Editing a minibinder against a PhnB-like protein

The target is a PhnB-like domain-containing protein from Staphylococcaceae.

Target sequence: MTQLIPYLSFESAKEALAYYEDVFEATDVNRLPVGKEQAGQFGVDPEQAEEMTMHSEFKVAGHKLYAADRFGKAGDFNNSMTLSLNWDKSNAEDTAAMTELFNKVAAHDDTKVHMPIEEQFWGGVMGALDDKYGVHWMFNGN

Starting binder: LLEFLKQAFMAPARLGDKEGMAKFFRSAIREVKEQGDYDLAQRILKQFKRFAERNADENPNYLKYYEEAKEELSQ

The predicted pose of the binder on its target:
């Protein structure tokens, strides 16, 4: 039973988890902070260790993701990856739920909407956006 | 043809490439018309209209491109 799990890195995964929980309705959020005794290994002030994230997990639309801090490494999300949430359009409940989720995310000022979610010329439902952190998301119901 | 057009549209769309999306609409409508599928061409044109109206503030040429495509399809 092999799994593929996106592992995202943030300046502050603690703040990112709060964002995904609030905006993407993320569930099953669990965070492992840096322990005070490990702070030196990560180059962080022991007083700030609890704010730093060694590892975490969360779910978006029932799918697991991991997140952790970058610990000072530079990095932005780029055009190399898009996370596609795919579903069967003929399932009316899933279509309604995914459309509502897209529109909730799109309503936030920090979201960059590339294409609003709606029926497309091929009969499917699709939308595309970048979240606050520049992660590319595609919502794709066929 | 439809599956190819779907994938050709999704490529610029997922990256927010508005110029790429406009180029897709113009070429897709022409090709679909040449294949004789006027119903599909009209569906693509309708979507092009929505795209052009949404993005006109950023680039007013999108409305011009839409009007050109509409005129070409009517001929």
């Amino acid at each position: 039973m092999t799994q593929l799990i996106p592992y995202l890195s943030f300046e502050s995964a603690k703040e990112a988890l709060a964002y995904y929980e609030d905006v993407f309705e993320a569930t099953d959020v669990n965070r492992l902070p840096v322990g005070k005794e490990q702070a030196g290994q990560f180059g962080v002030d022991p007083e700030q260790a609890e704010e730093m994230t060694m590892h975490s997990e969360f779910k978006v639309a029932g799918h697991k993701l991991y997140a952790a801090d970058r610990f000072g490494k530079a990095g932005d999300f780029n055009n190399s990856m898009t996370l596609s949430l795919n579903w069967d359009k003929s399932n009316a409940e899933d279509t309604a739920a995914m459309t509502e989720l897209f529109n909730k995310v799109a309503a936030h000022d920090d979201t960059k909407v590339h294409m609003p979610i709606e029926e497309q010329f091929w009969g499917g439902v699709m939308g595309a956006l970048d979240d606050k952190y520049g992660v590319h998301w595609m919502f794709n119901g066929n | 043809l439809l599956e190819f057009l779907k994938q050709a549209f999704m490529a610029p769309a997922r990256l927010g490439d508005k110029e790429g999306m406009a180029k897709f609409f113009r070429s897709a409508i022409r090709e679909v018309k040449e294949q004789g599928d006027y119903d599909l061409a009209q569906r693509i044109l309708k979507q092009f209209k929505r795209f052009a109206e949404r993005n006109a503030d950023e680039n007013p040429n999108y409305l011009k491109y839409y009007e050109e495509a509409k005129e070409e399809l009517s001929q």

All structures and effects described here come from a structure prediction model, and no binding was measured.

1. What does L5Y/K6R/R50N do to the starting binder? Its L5 rests on target F121, K6 touches target W122 and hydrogen-bonds to N142, and R50 pairs with target E118 and bonds to the E119 backbone. Prediction: the variant comes out behind, with no reliable placement on the target. Asparagine is short and uncharged, so losing the E118 salt bridge may contribute.

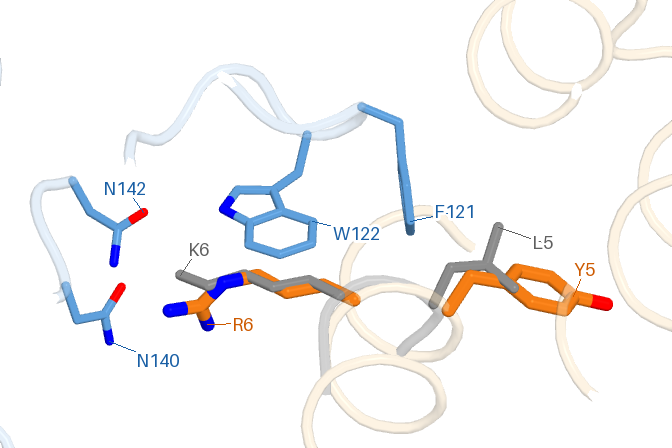
K6R and L5Y near target F121, W122 and N142, with old side chains gray, new ones orange and target residues blue. In every panel, a dashed line is a polar contact in that particular model; the description keeps to bonds found in a majority of the models.

2. How does G16T/R54Y fare? Binder G16, in a loop, grazes target H114, while R54 lies against target P116 and forms a salt bridge with E118. Prediction: a large loss, and the binding position is uncertain. Tyrosine cannot replace the charge, and branched threonine may strain the loop.

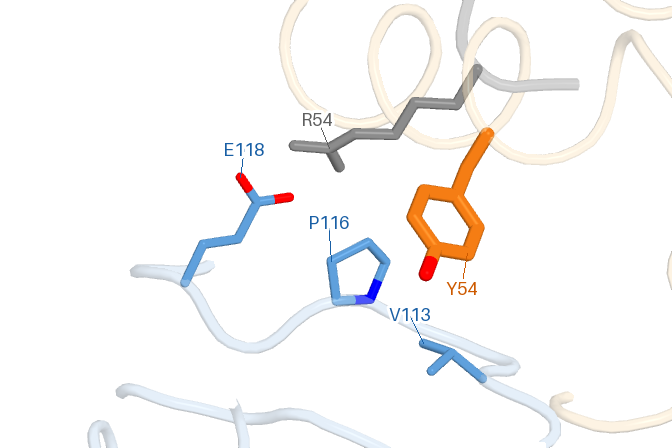
R54Y beside target V113, P116 and E118.

3. What about L5F/R43F/R54S? Binder L5 touches target F121, R43 hydrogen-bonds to that residue's backbone, and R54 pairs with target E118. Prediction: binding is sharply reduced, with no dependable complex to inspect. Phenylalanine cannot make that hydrogen bond, nor serine the salt bridge, so either could matter.

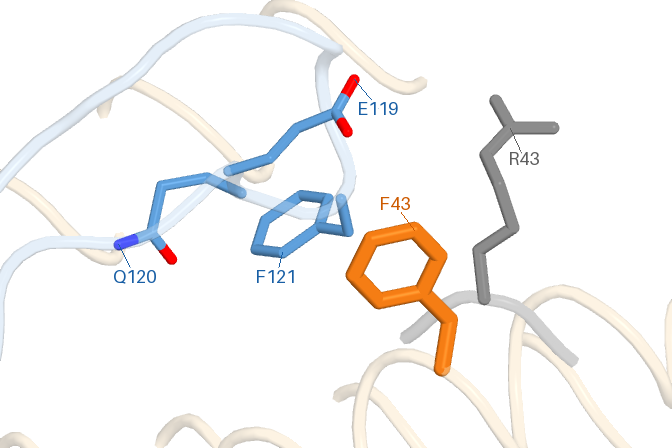
R43F beside target E119, Q120 and F121.

4. What follows from I44M/R50H/R54Q? Binder I44 sits against target F121, and both arginines pair with target E118. Prediction: a loss, and the model cannot settle on an arrangement. Histidine and glutamine probably leave E118 without a positive partner.

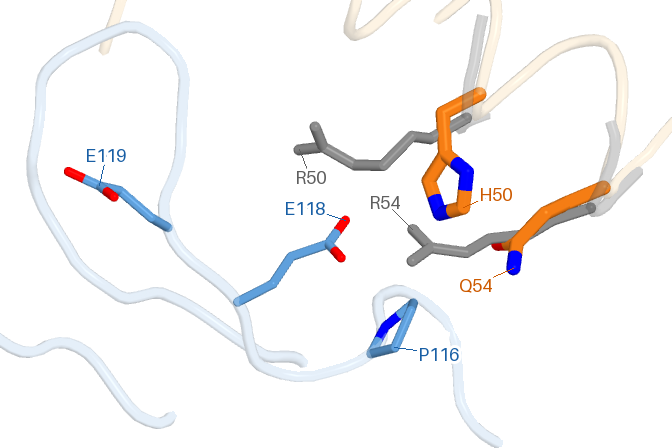
R50H and R54Q near target P116, E118 and E119.

5. Where does M21F/L40E/R50Q land? Binder M21 has no steady target contact, L40 brushes target F121, and R50 holds target E118 and E119. Prediction: far behind, without a trustworthy docking. Giving up a salt bridge and putting an acid near an aromatic ring are both plausible costs.

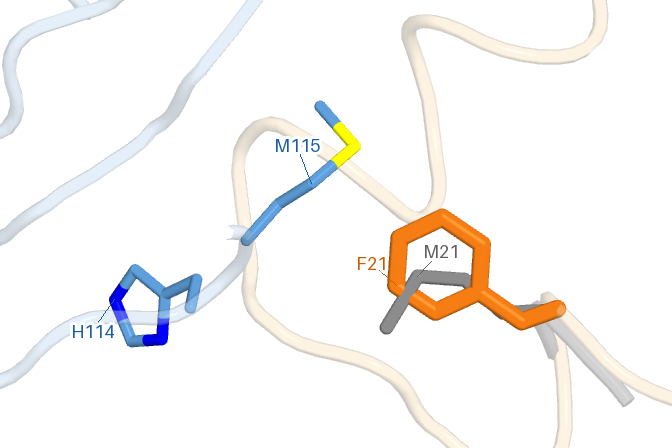
M21F near target H114 and M115.

6. What happens with R54Y/E67N/S74K? Binder R54 meets target P116 and E118, whereas E67 and S74, on the fourth helix, make no lasting target contact. Prediction: binding is reduced and the placement is unresolved. Only R54Y alters a direct contact, making it the natural suspect, though it is not tested alone.

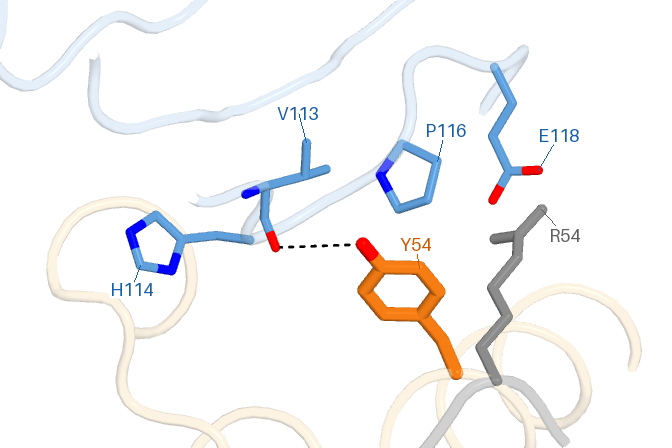
R54Y with target V113, H114, P116 and E118.

7. How does L5M/F9H/Q47R compare? Binder L5 touches target F121, F9 nestles among target M115, F121 and W122, and Q47 hydrogen-bonds to target Q120 and the F121 backbone. Prediction: a large loss, with no clear binding mode. Polar histidine may suit that greasy patch poorly, and arginine may be too long for position 47.

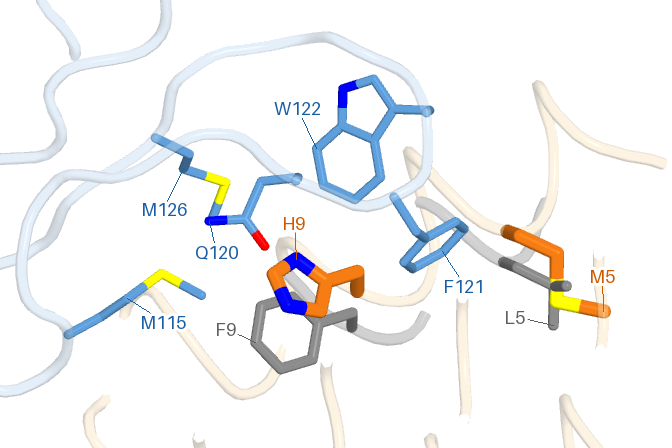
F9H and L5M near target M115, F121 and W122.

8. What comes of L15K/G16P/F24Y? Binder L15 leans on target N79, G16 skims target H114, and F24 meets target F121. Prediction: the variant comes out behind. Binder K15 and Y24 keep those partners and F9 adds target M126, but P16 and K18 lose touch with target H114. Rigid proline may reshape the loop.

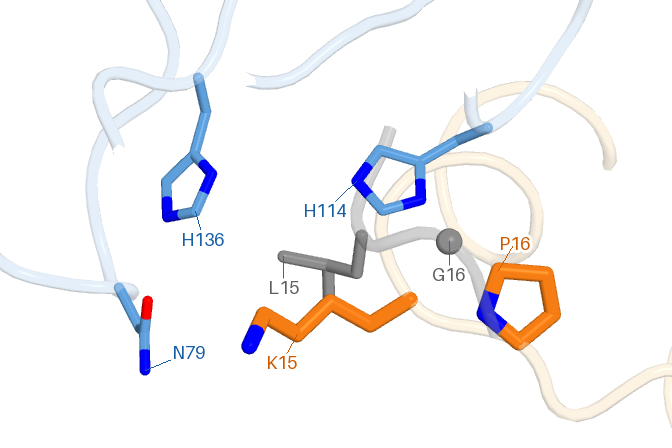
L15K and G16P near target N79, H114 and H136.

9. What is the effect of A11E/E31L? Neither binder residue touches the target steadily. Prediction: a gain, so this becomes the running best and both edits carry forward. The new side chains also stay off the target. Binder R14 gains a hydrogen bond to the target N79 backbone, while M10 loses target W122 and K18 stops packing against H114. The benefit may be indirect, and the contacts do not clearly explain it.

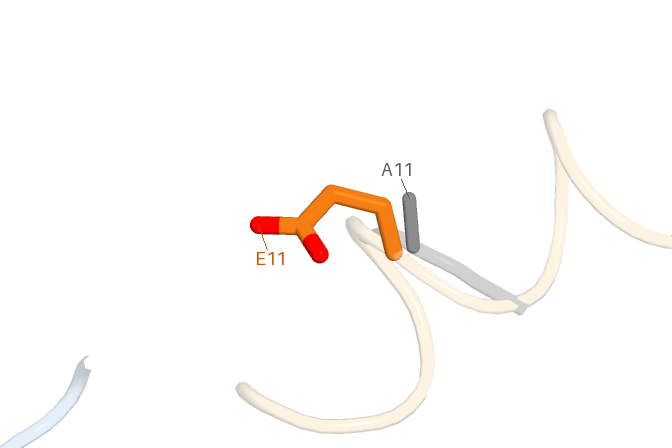
A11E, with no target residue close enough to draw.

10. How does M10V/A13M/L15Q measure up? In the running best, binder M10 touches target M126 and M138, A13 touches M115, and L15 touches N79 and H136. Prediction: binding is reduced. Binder M13 spreads across target M115, M126 and A128, but V10 misses M138, Q15 only grazes N79 and H114, and binder M21 leaves M115. The lost packing may outweigh what is added.

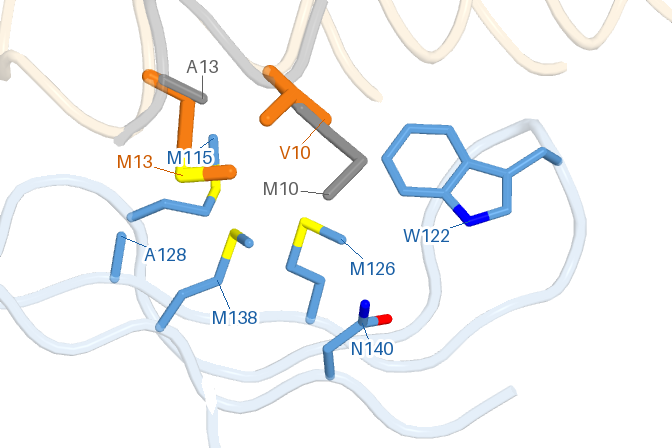
A13M and M10V near target M115, M126, A128 and M138.

11. What does M21A/R54F bring? Binder M21 rests on target M115, and R54 on target P116 while pairing with E118. Prediction: a loss. Binder F54 covers target V113 and P116 without the salt bridge, and A21 falls short of M115. Binder M10 regains target W122 and K18 bonds to the H114 backbone, apparently too little compensation.

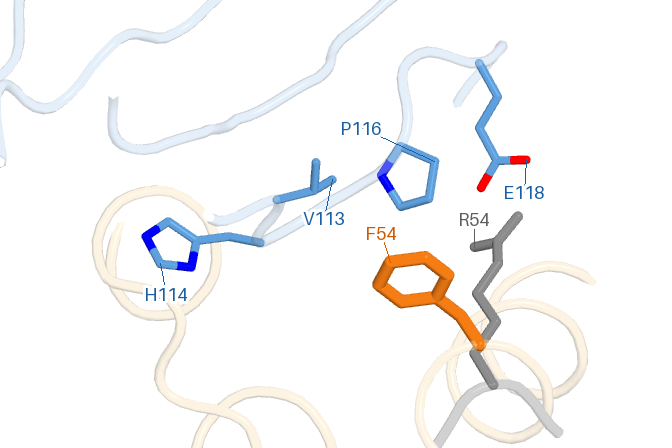
R54F beside target V113, P116 and E118.

12. And L5R/G16N? Binder L5 lies on target F121, and G16 is just within reach of target H114. Prediction: far behind the running best, with no convincing fit. A charge beside the aromatic ring may be costly, as may losing glycine's flexibility.

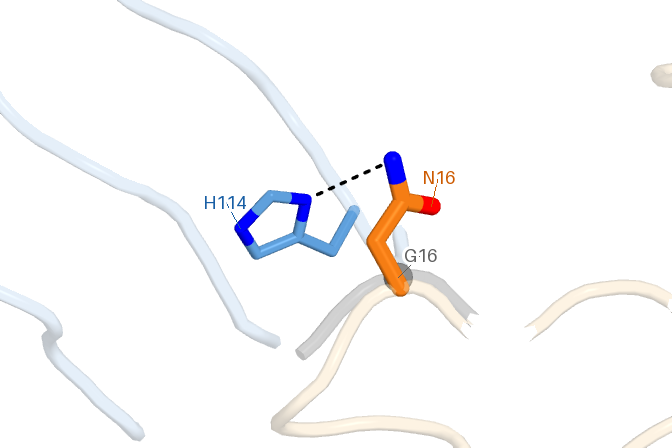
G16N near target H114.

13. What does A8Q/Q47N/A69S change? Binder A8 and A69 lack steady target contacts, while Q47 bonds to target Q120 and the F121 backbone. Prediction: the variant comes out ahead and, with all three edits, becomes the running best. Binder N47 keeps the backbone bond and packs against F121, and R50 takes over bonding to Q120, although A13 loosens from target M115. The shorter amide may fit better, but Q8 and S69, still off the target, could contribute.

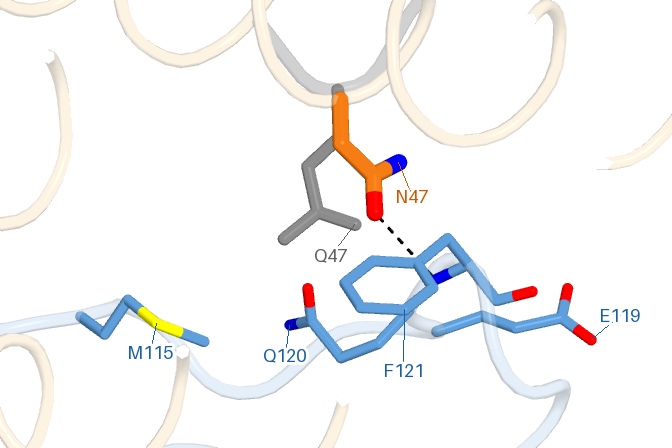
Q47N near target E119, Q120 and F121.

14. How does F9D/L15I/I44L turn out? Binder F9 contacts target M115, F121 and W122, L15 contacts N79 and H136, and I44 contacts F121. Prediction: binding is greatly reduced. Binder I15 and L44 keep their partners, while D9 loses M115, which A13 now touches. The likeliest cost is placing an acid against the target's aromatic rings.

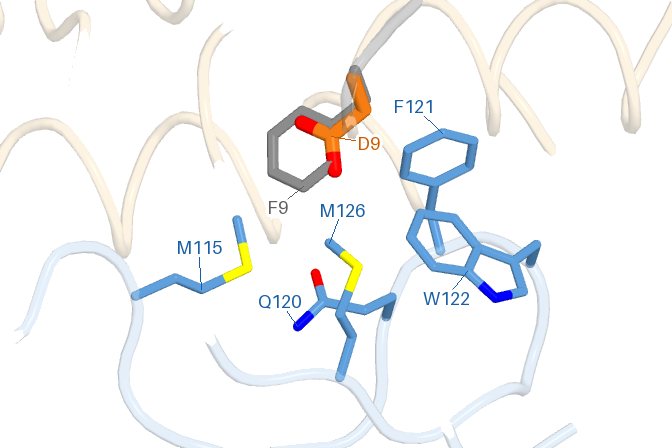
F9D among target M115, F121, W122 and M126.

15. What results from R43I/R50I/R54K? Binder R43 packs and bonds with target F121, R50 engages target E118, E119 and Q120, and R54 meets P116 and E118. Prediction: a large loss. Binder I43 and K54 retain only packing, and I50 hardly reaches E118. The vanished polar bonds probably explain it, and here even positively charged lysine does not keep the salt bridge.

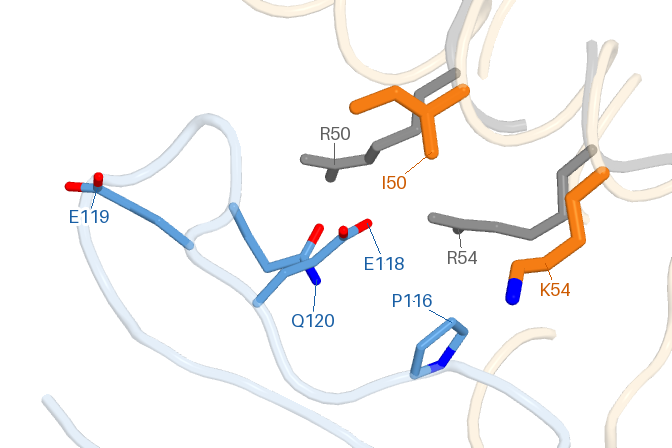
R50I and R54K near target P116, E118, E119 and Q120.

16. Where does R14M/R54S stand? Binder R14 hydrogen-bonds to target T82 and the N79 backbone, and R54 meets target P116 and E118. Prediction: far behind. Binder M14 holds T82 through packing and a backbone bond but loses N79, and S54 keeps only P116. Packing shifts elsewhere, and binder K6 loses its bond to target N142. The new side chains seem unable to replace arginine's long polar reach.

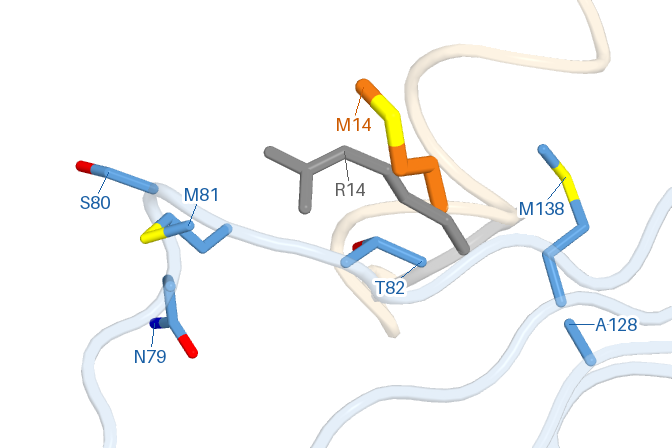
R14M near target N79, T82 and M138.

17. What about E11S/N61D? Neither binder position has a steady target contact. Prediction: binding is much reduced. Both remain off the target, while binder R14 packs against target T82 and loses the N79 backbone bond that appeared with A11E/E31L. Binder E11 may help position R14, but neither variant isolates it, and the contacts hardly explain so large a drop.

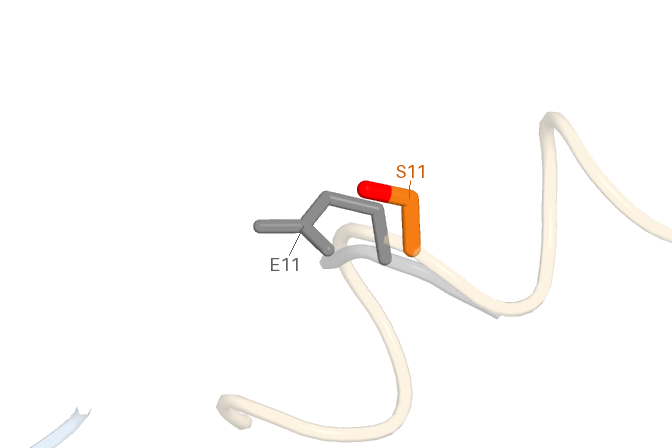
E11S, with no target residue near enough to show.

18. How does A13Y/R43L do? Binder A13 lightly touches target H114, M115, M126 and A128, and R43 packs and bonds with target F121. Prediction: a large loss. Binder Y13 packs widely and bonds to the backbone of target M126 and G127. However, L43 barely reaches F121, binder F9 loses target M115, and K6 loses N142. Tyrosine may displace its neighbors, or the missing R43 bond may dominate.

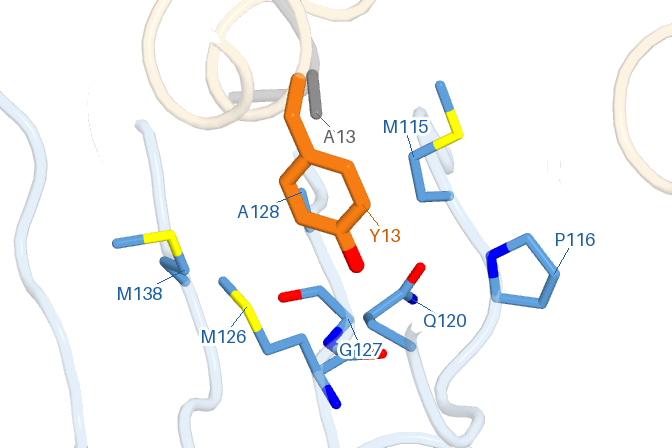
A13Y among target M115, M126, G127, A128 and M138.

The overall best is variant 13, which carries A8Q/A11E/E31L/Q47N/A69S. It comes out far ahead of the start in the prediction, with a confidently modelled interface.

Final binder: LLEFLKQQFMEPARLGDKEGMAKFFRSAIRLVKEQGDYDLAQRILKNFKRFAERNADENPNYLKYYEESKEELSQ

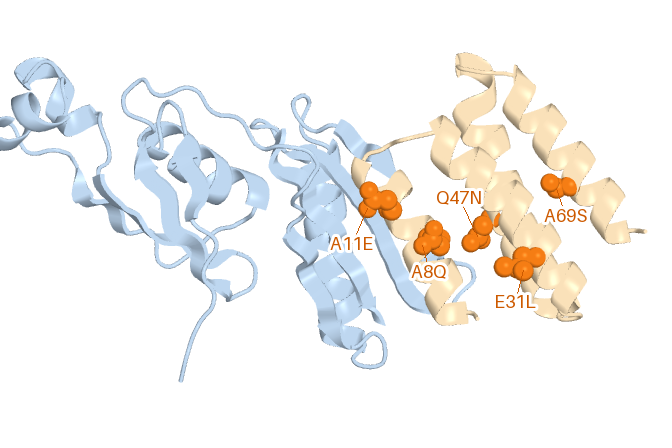
The final complex, with the target pale blue, the binder pale orange and side chains that differ from the start as orange spheres.

What does this target want? Every variant combines edits, so lessons about single positions are inferences. The predictions favor a nonpolar surface around target F121 and W122, supplied by binder L2, L5, F9, F24 and I44. Binder M10 extends it to target M126 and M138, M21 to M115, and L15 to N79 and H136.

Around that surface they favor long, positive side chains: binder R50 and R54 for target E118, R43 for the F121 backbone, R14 for N79 and T82, and K6 for N142. A short amide at binder position 47 appears to suit target F121, and E11 is worth keeping although it makes no steady target contact.

They disfavor replacing those arginines, putting charge at binder positions 5 or 9, enlarging A13 and substituting G16, since every variant that does so comes out behind, even when it adds contacts.